# An antibody Fv against a helix-turn-helix domain

The covered surface of this bacterial helix-turn-helix domain-containing protein combines a helical patch of arginines and glutamates with neighbouring loops bearing aromatic, aliphatic and polar residues. The light chain mainly faces the charged patch, and the heavy chain the loops.

Target sequence: MQAQEQLYTVKEVAEILKTGVNYVYKLKNAGLLRFLVIGRLKCRKSELERFLSEYEGYDITDPFNIKPIDKEGTYETEENAHNN

Starting Fv: VH: EVKLVESGGGLVKLGGSLKLSCAASGFTFSDYAMSWVRQTPEKRLELVAAINPNGGLTYYPDTVKGLFTISRDNAKNTLYLQMSRLKSEDTALYYCTRSLNKGAFVGLFDYWGQGTSVTVSS VL: DIVLTQSTSSLSASLGDRVTITCRASQDISDYLSWYQQRPDGTVKLLIYYASTLQSGVPSRFSGSGSGTDYSLTITNLEQEDIATYFCQQTYKPKSPTFGGGTKLEIK

Folding the sequences together gives this model.
Amino acid sequence: MQAQEQLYTVKEVAEILKTGVNYVYKLKNAGLLRFLVIGRLKCRKSELERFLSEYEGYDITDPFNIKPIDKEGTYETEENAHNN
Amino acid sequence: EVKLVESGGGLVKLGGSLKLSCAASGFTFSDYAMSWVRQTPEKRLELVAAINPNGGLTYYPDTVKGLFTISRDNAKNTLYLQMSRLKSEDTALYYCTRSLNKGAFVGLFDYWGQGTSVTVSS
Amino acid sequence: DIVLTQSTSSLSASLGDRVTITCRASQDISDYLSWYQQRPDGTVKLLIYYASTLQSGVPSRFSGSGSGTDYSLTITNLEQEDIATYFCQQTYKPKSPTFGGGTKLEIK
């Protein structure tokens, strides 16, 4: 079976995301990416896939203050956010 | 002690508008995402709006998108829900809720207010 | 949307009993399951999150278990103050969290 669950260390998650380990800790602390404690922190492959799928379309440079990504030719204006 | 106190509910006609308020105290309001959750007469719970800590990101389910507007005034520690074009299905007890996670995420509500009742009549 | 089913809408038990309330998800929600207590006066409290993590200030007689699609809340040594309706909630899909229909607990 090729779709078996795998566990990643914090370092492996950082490598997959092409970022640093400190950023991965921020994802965890903000509640965006969940970890298990098996001796040390581990992240399920399925959890990492959920994170990528559910947060597609967002700028998560600051996990404590995420923002939508503007699409080409599409804008969300303050008027649209206040529509009556 | 964390407190959330809703107000502004009442009886309103079909198609009418109403603005709910939630006064927050006992915590740093601007650090937390906030939400409105309603309980229908059938006792079902539904998320109806959420807003991140600085107010820059909002969420609405399709049932109220374009009709309800969540907002916050972090200087006044107050959360708001502007409701427009109200329908009988909007009759519910409306709870102000705080997210457990301090970031820009909704869904786990560690503190709830007492609720404010909205009744939409024909 | 992920549907959460609490198959028992009402149950009665005696003081001191152990009770178990169940919640079934329409898909695997990977322990993104929380439990809330709504007392008769309307007061709502978070009890359990991430399936089994006890919220601060909640008595240890409350516990959560389960995985995948099947989750349970267990209350031991039932007390009068535990008269309430209990709701499960999933946050697996953070943009569309949903609640179960509730289970009303009464003391005989």

All structures and binding effects here come from computation, not experiment. Numbering runs sequentially along each chain, without an antibody numbering scheme. Each variant is built on and compared with the incumbent, the best design so far.

## The target's loops and their surroundings

Q: What happens with heavy-chain threonine in place of Asn52, leucine in place of Asn54 and histidine in place of Phe105, plus light-chain histidine in place of Tyr32?

A: Computed binding goes down. The pose shifts, and both asparagines' hydrogen bonds to target Asn65 disappear. His105 trades target Tyr55 for Gly31 and Leu32, while His32 keeps hydrogen bonds to target Glu47 and Arg50 but packs only against Arg50. No single mutation can be blamed.

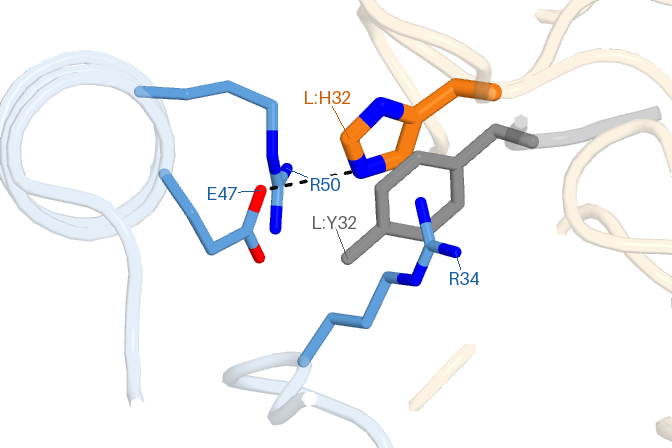
Histidine (orange) in place of light-chain Tyr32 (gray), with target Arg34, Glu47 and Arg50 (blue). Each close-up shows one of several predicted models, with close polar atoms joined by dashes; the description keeps to bonds found in a majority of the models.

Q: What about glycine in place of heavy-chain Ala104?

A: The modelled interaction is essentially unchanged, and the incumbent stays. Alanine grazes target Pro63, and glycine only brushes that area, so the methyl group apparently adds little.

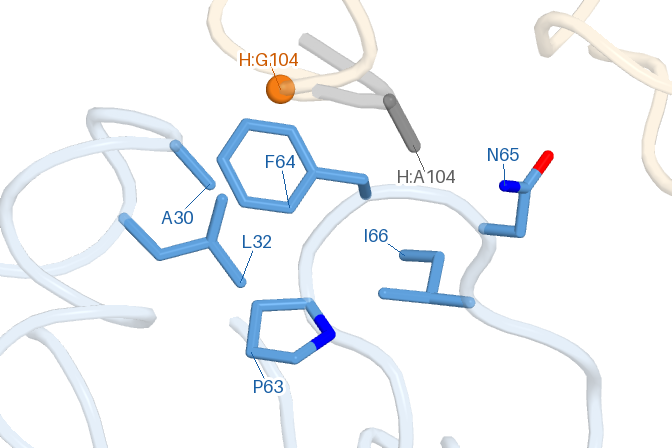
Glycine in place of heavy-chain Ala104, near target Ala30, Leu32, Pro63 and Phe64.

Q: And tyrosine in place of heavy-chain Phe105?

A: It scores below the incumbent. Phenylalanine rests against target Tyr55; the added hydroxyl may be hard to accommodate, but the variant's pose is too uncertain to tell.

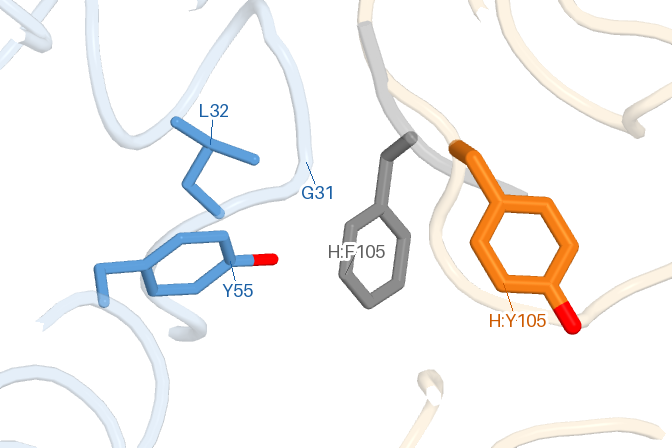
Tyrosine in place of heavy-chain Phe105, near target Gly31, Leu32 and Tyr55.

Q: What follows from heavy-chain proline in place of Asn101 and glycine in place of Ala104, with light-chain asparagine in place of Asp31 and leucine in place of Lys95?

A: Computed binding falls sharply, with no reliable pose. Asn101 originally contacts target Gly31, and Lys95 target Tyr58. Since glycine alone is neutral, suspicion falls on the other mutations or their combination.

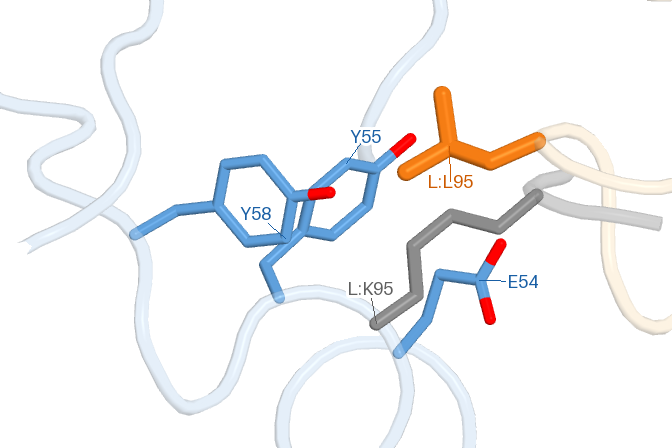
Leucine in place of light-chain Lys95, near target Glu54, Tyr55 and Tyr58.

Q: How does the Fv fare with heavy-chain arginine in place of Asn101, leucine in place of Gly103 and tyrosine in place of Phe105, plus light-chain glycine in place of Tyr92?

A: It scores far below the incumbent and cannot be placed confidently. Larger side chains may crowd CDR-H3 near target Gly31 and Phe64, while glycine removes a ring that lies against target Arg50.

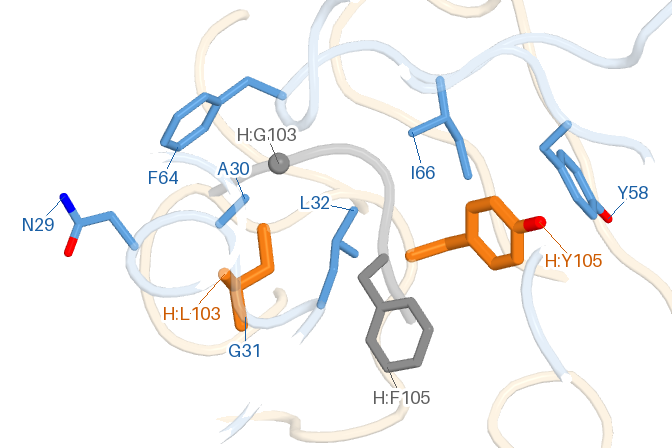
Heavy-chain leucine in place of Gly103 and tyrosine in place of Phe105, overlaid on the earlier pose near target Gly31, Leu32 and Phe64.

## Around the target's arginines

Q: What does glutamate in place of light-chain Tyr92 do?

A: The modelled interaction gets much weaker, and the pose becomes uncertain. Tyrosine packs against target Arg50 and hydrogen-bonds to it through the backbone. An opposite charge seems a poor substitute for the ring.

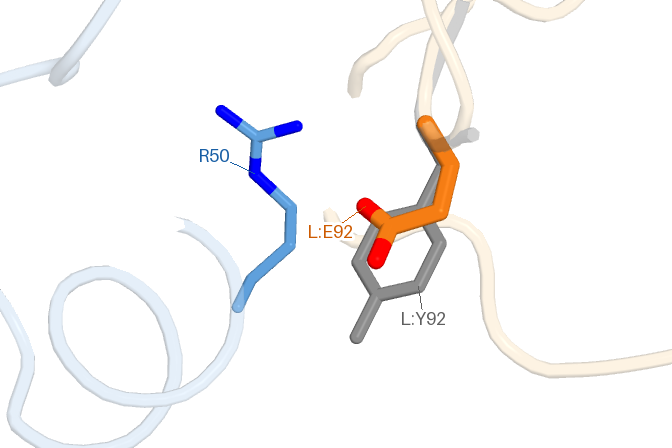
Glutamate in place of light-chain Tyr92, overlaid on the earlier pose beside target Arg50.

Q: Consider heavy-chain histidine in place of Asn52 and proline in place of Gly103, with light-chain phenylalanine in place of both Tyr32 and Lys95. What results?

A: Computed binding drops steeply, without a dependable pose. Phenylalanine lacks the hydroxyl Tyr32 can offer target Glu47 and Arg50, and proline restricts CDR-H3, but neither effect is isolated.

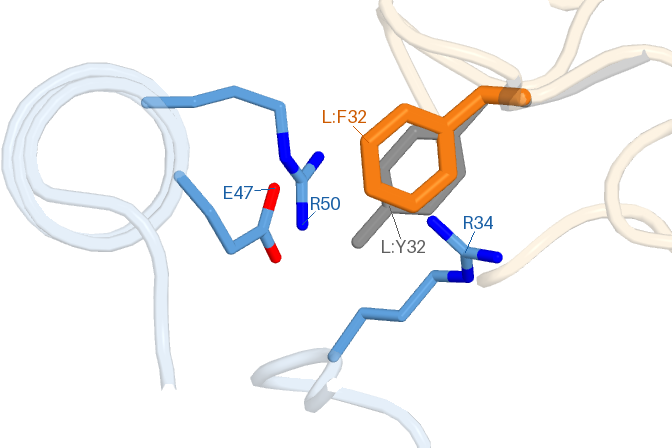
Phenylalanine in place of light-chain Tyr32, overlaid on the earlier pose near target Arg34, Glu47 and Arg50.

Q: What of heavy-chain aspartate in place of Asn101 and proline in place of Ala104, with light-chain isoleucine in place of Tyr50 and serine in place of Tyr92?

A: This scores far below the incumbent, and its placement is unresolved. The two tyrosines cover target Arg34 and Arg50, so losing their rings plausibly contributes.

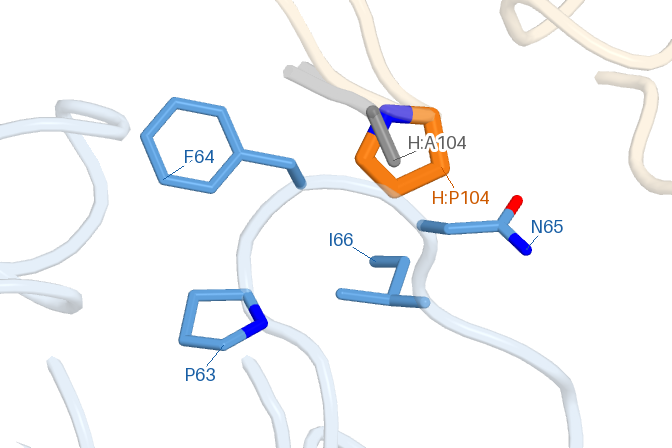
Proline in place of heavy-chain Ala104, overlaid on the earlier pose near target Pro63, Phe64, Asn65 and Ile66.

## CDR-L1, CDR-H3 and neighbouring loops

Q: What happens with glycine in place of light-chain Asp31?

A: Computed binding goes up, making this the incumbent. Aspartate hardly reaches target Arg34, whereas glycine's backbone hydrogen-bonds to it. Heavy-chain Asn101 and Gly103 also gain hydrogen bonds to the target backbone at Ala30, Phe64 and Ile66. Added flexibility may let the Fv settle better.

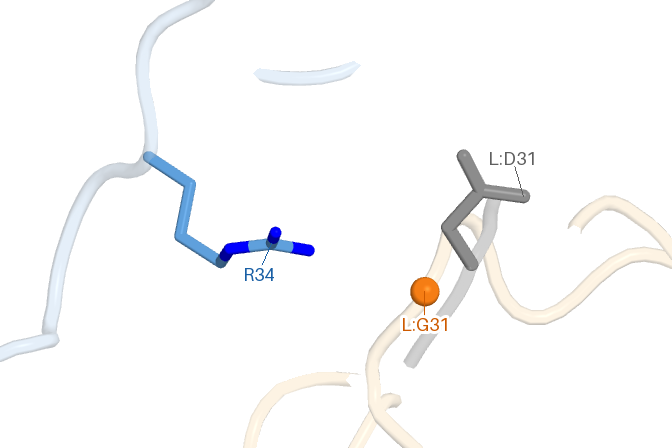
Glycine in place of light-chain Asp31, beside target Arg34.

Q: What about heavy-chain phenylalanine in place of Gly56 and arginine in place of Lys102, with light-chain tryptophan in place of Tyr32 and tyrosine in place of Lys95?

A: The modelled interaction weakens greatly, and no trustworthy pose emerges. Every side chain grows, including those facing target Arg50 and Tyr58, so crowding is one possibility.

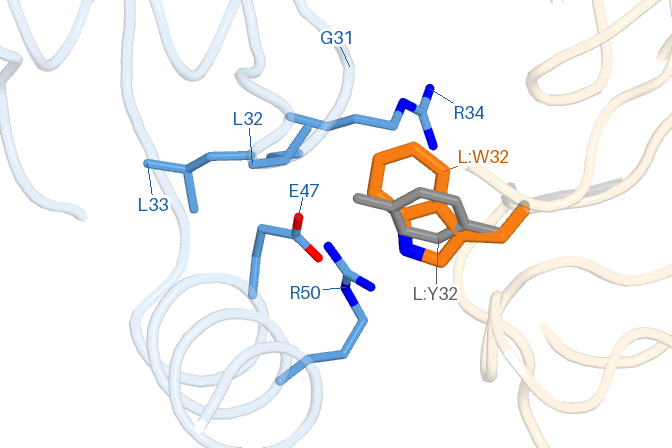
Tryptophan in place of light-chain Tyr32, overlaid on the earlier pose near target Arg34, Glu47 and Arg50.

Q: And glutamine in place of light-chain Ser30?

A: It scores above the incumbent and takes over. The backbone hydrogen bond to target Arg34 persists, but serine's bond to target Arg44 goes, as does light-chain Gly31's to Arg34. These contacts do not explain the gain.

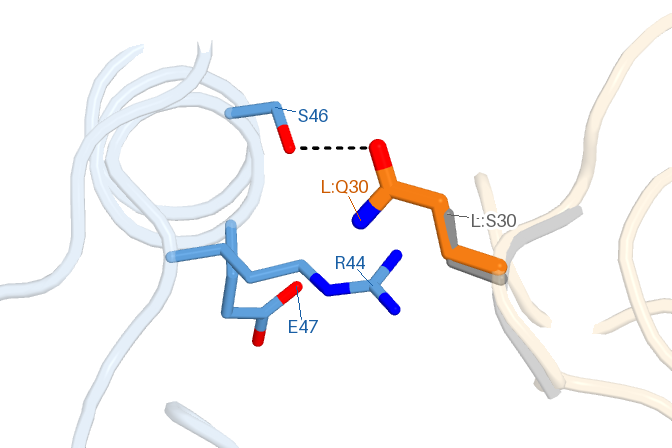
Glutamine in place of light-chain Ser30, near target Arg44, Ser46 and Glu47.

Q: What does proline in place of heavy-chain Lys102 do?

A: Computed binding goes down sharply. Both residues only skim the target, but neighbouring Asn101 and Gly103 lose their hydrogen bonds to target Ala30, Phe64 and Ile66. Proline's constrained backbone probably disturbs this particular loop arrangement.

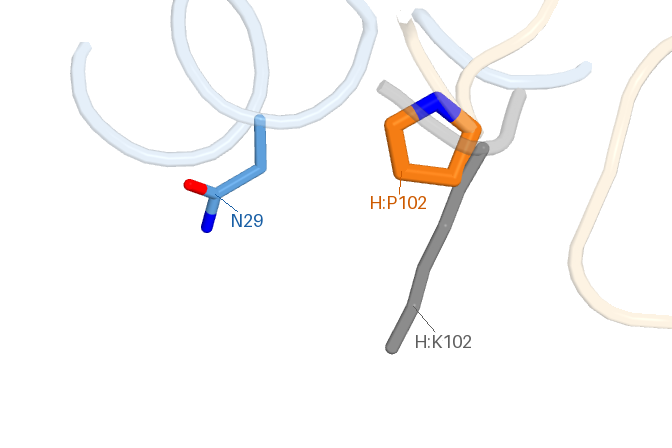
Proline in place of heavy-chain Lys102 near target Asn29, with the old binder overlaid on the new pose.

Q: What comes of heavy-chain asparagine in place of Tyr59, glutamine in place of Lys102 and serine in place of Val106, plus light-chain arginine in place of Tyr50?

A: The variant scores far below the incumbent, with its pose in doubt. Serine removes nonpolar bulk from beside target Gly31, and the new arginine could repel target Arg34, which Tyr50 covers.

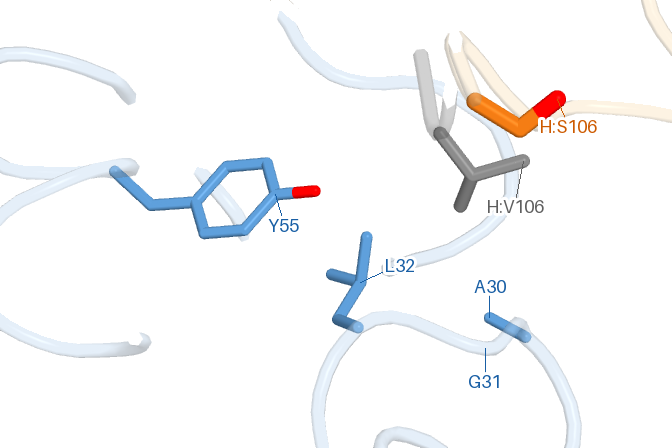
Serine in place of heavy-chain Val106, overlaid on the earlier pose near target Ala30, Gly31, Leu32 and Tyr55.

Q: What happens with heavy-chain proline in place of Lys102, alongside light-chain aspartate in place of Gly31, alanine in place of Pro94 and phenylalanine in place of Lys95?

A: The modelled interaction gets stronger, and all four mutations carry forward. In a shifted pose, Pro102 packs against target Ala30 and Phe64, and the restored Asp31 forms a salt bridge with target Arg44. Ala94 adds a backbone hydrogen bond to target Glu54, plausibly through the amide hydrogen proline lacks. Phe95 gives up lysine's bond to Glu54 but contacts both target Tyr55 and Tyr58.

Credit belongs to the combination. Proline at 102 is costly alone, so its fit appears to depend on the other mutations.

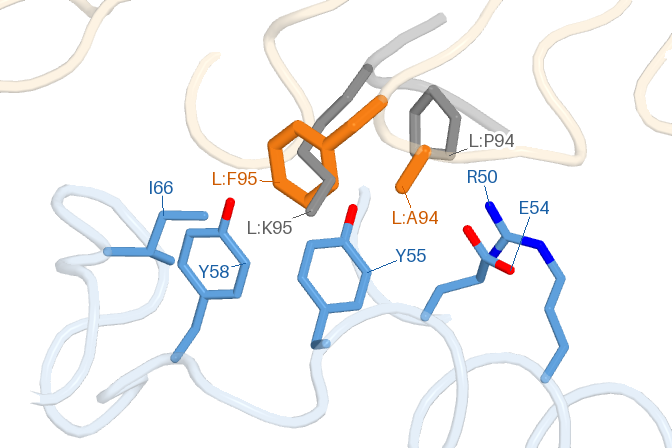
Light-chain alanine in place of Pro94 and phenylalanine in place of Lys95 near target Glu54, Tyr55 and Tyr58, with the old binder overlaid on the new pose.

## The charged patch

Q: How about heavy-chain leucine in place of Ile51 and serine in place of Gly56, with light-chain glutamate in place of Asp31 and valine in place of Tyr32?

A: Computed binding declines. Leu51 stays clear of the target, Ser56 gains a hydrogen bond to target Asn65, and Glu31 keeps the Arg44 salt bridge. Valine is the likeliest cause: it retains only packing against target Arg50, losing tyrosine's hydrogen bonds and its contact with Arg34 and Glu47. Light-chain Thr91 also loses its bond to Arg50.

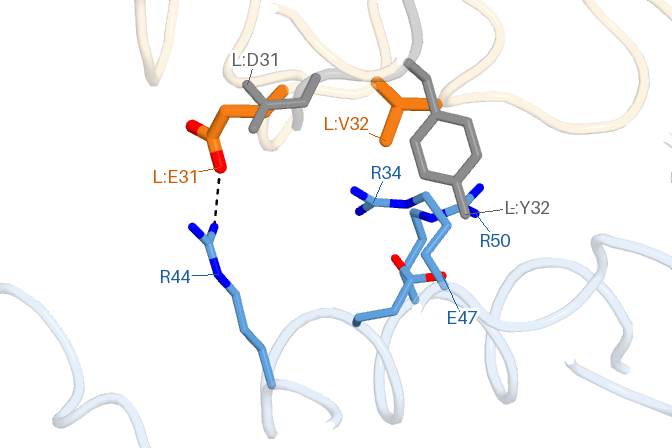
Light-chain glutamate in place of Asp31 and valine in place of Tyr32, near target Arg34, Arg44, Glu47 and Arg50.

Q: On this incumbent, what does glutamate in place of light-chain Tyr92 do?

A: It scores far lower. Glutamate keeps the backbone hydrogen bond and packing with target Arg50, and even adds a salt bridge, so the contacts alone do not account for the drop. Perhaps the ring suits arginine's flat group better, or the carboxylate is costly to strip of water.

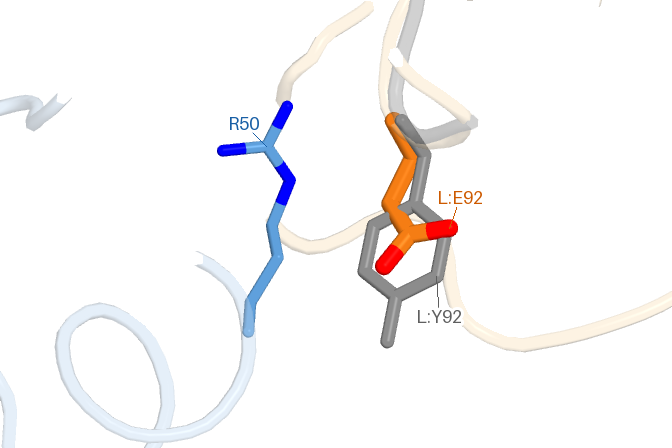
Glutamate in place of light-chain Tyr92, beside target Arg50.

Q: And glutamate in place of light-chain Tyr32?

A: The modelled interaction becomes much weaker. Glutamate forms salt bridges with target Arg34 and Arg50 but sits close to target Glu47, formerly tyrosine's hydrogen-bond partner. Repulsion and lost ring packing probably outweigh the new attractions.

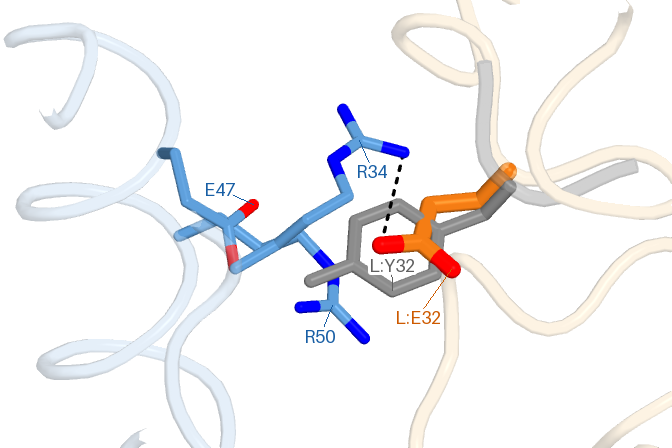
Glutamate in place of light-chain Tyr32, among target Arg34, Glu47 and Arg50.

## The whole interface

The best design has a confidently modelled interface and scores far above the start. It carries heavy-chain Pro102 and light-chain Gln30, Ala94 and Phe95, with light-chain Asp31 restored.

Final Fv: VH: EVKLVESGGGLVKLGGSLKLSCAASGFTFSDYAMSWVRQTPEKRLELVAAINPNGGLTYYPDTVKGLFTISRDNAKNTLYLQMSRLKSEDTALYYCTRSLNPGAFVGLFDYWGQGTSVTVSS VL: DIVLTQSTSSLSASLGDRVTITCRASQDIQDYLSWYQQRPDGTVKLLIYYASTLQSGVPSRFSGSGSGTDYSLTITNLEQEDIATYFCQQTYKAFSPTFGGGTKLEIK

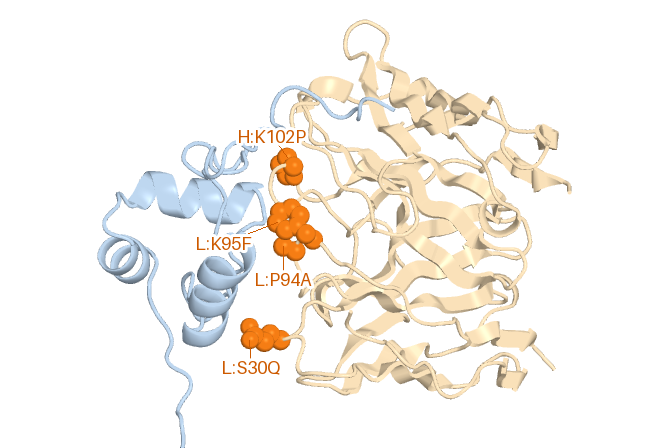
The final complex, with the target pale blue, the binder pale orange and side chains differing from the start as orange spheres.

At target Arg34, Glu47 and Arg50, the predictions favor neutral aromatic rings, especially light-chain Tyr32 and Tyr92, with Tyr50 alongside. Salt bridges fit nearby, joining light-chain Asp31 to target Arg44 and Lys93 to target Glu54. In combination, small Ala94 and aromatic Phe95 on the light chain suit the target's Glu54, Tyr55 and Tyr58 surface.

On the heavy chain, the favored design offers polar Asn54 to target Asn65 and nonpolar Leu57 to target Ile66 and Pro68. Its CDR-H3 uses compact Pro102, Gly103 and Ala104, the latter two bonding backbone to backbone with target Ala30.

The predictions argue against glutamate at light-chain 32 or 92 despite the salt bridges, against tyrosine at heavy-chain 105 in the starting design, and against introducing heavy-chain Pro102 without its accompanying light-chain mutations.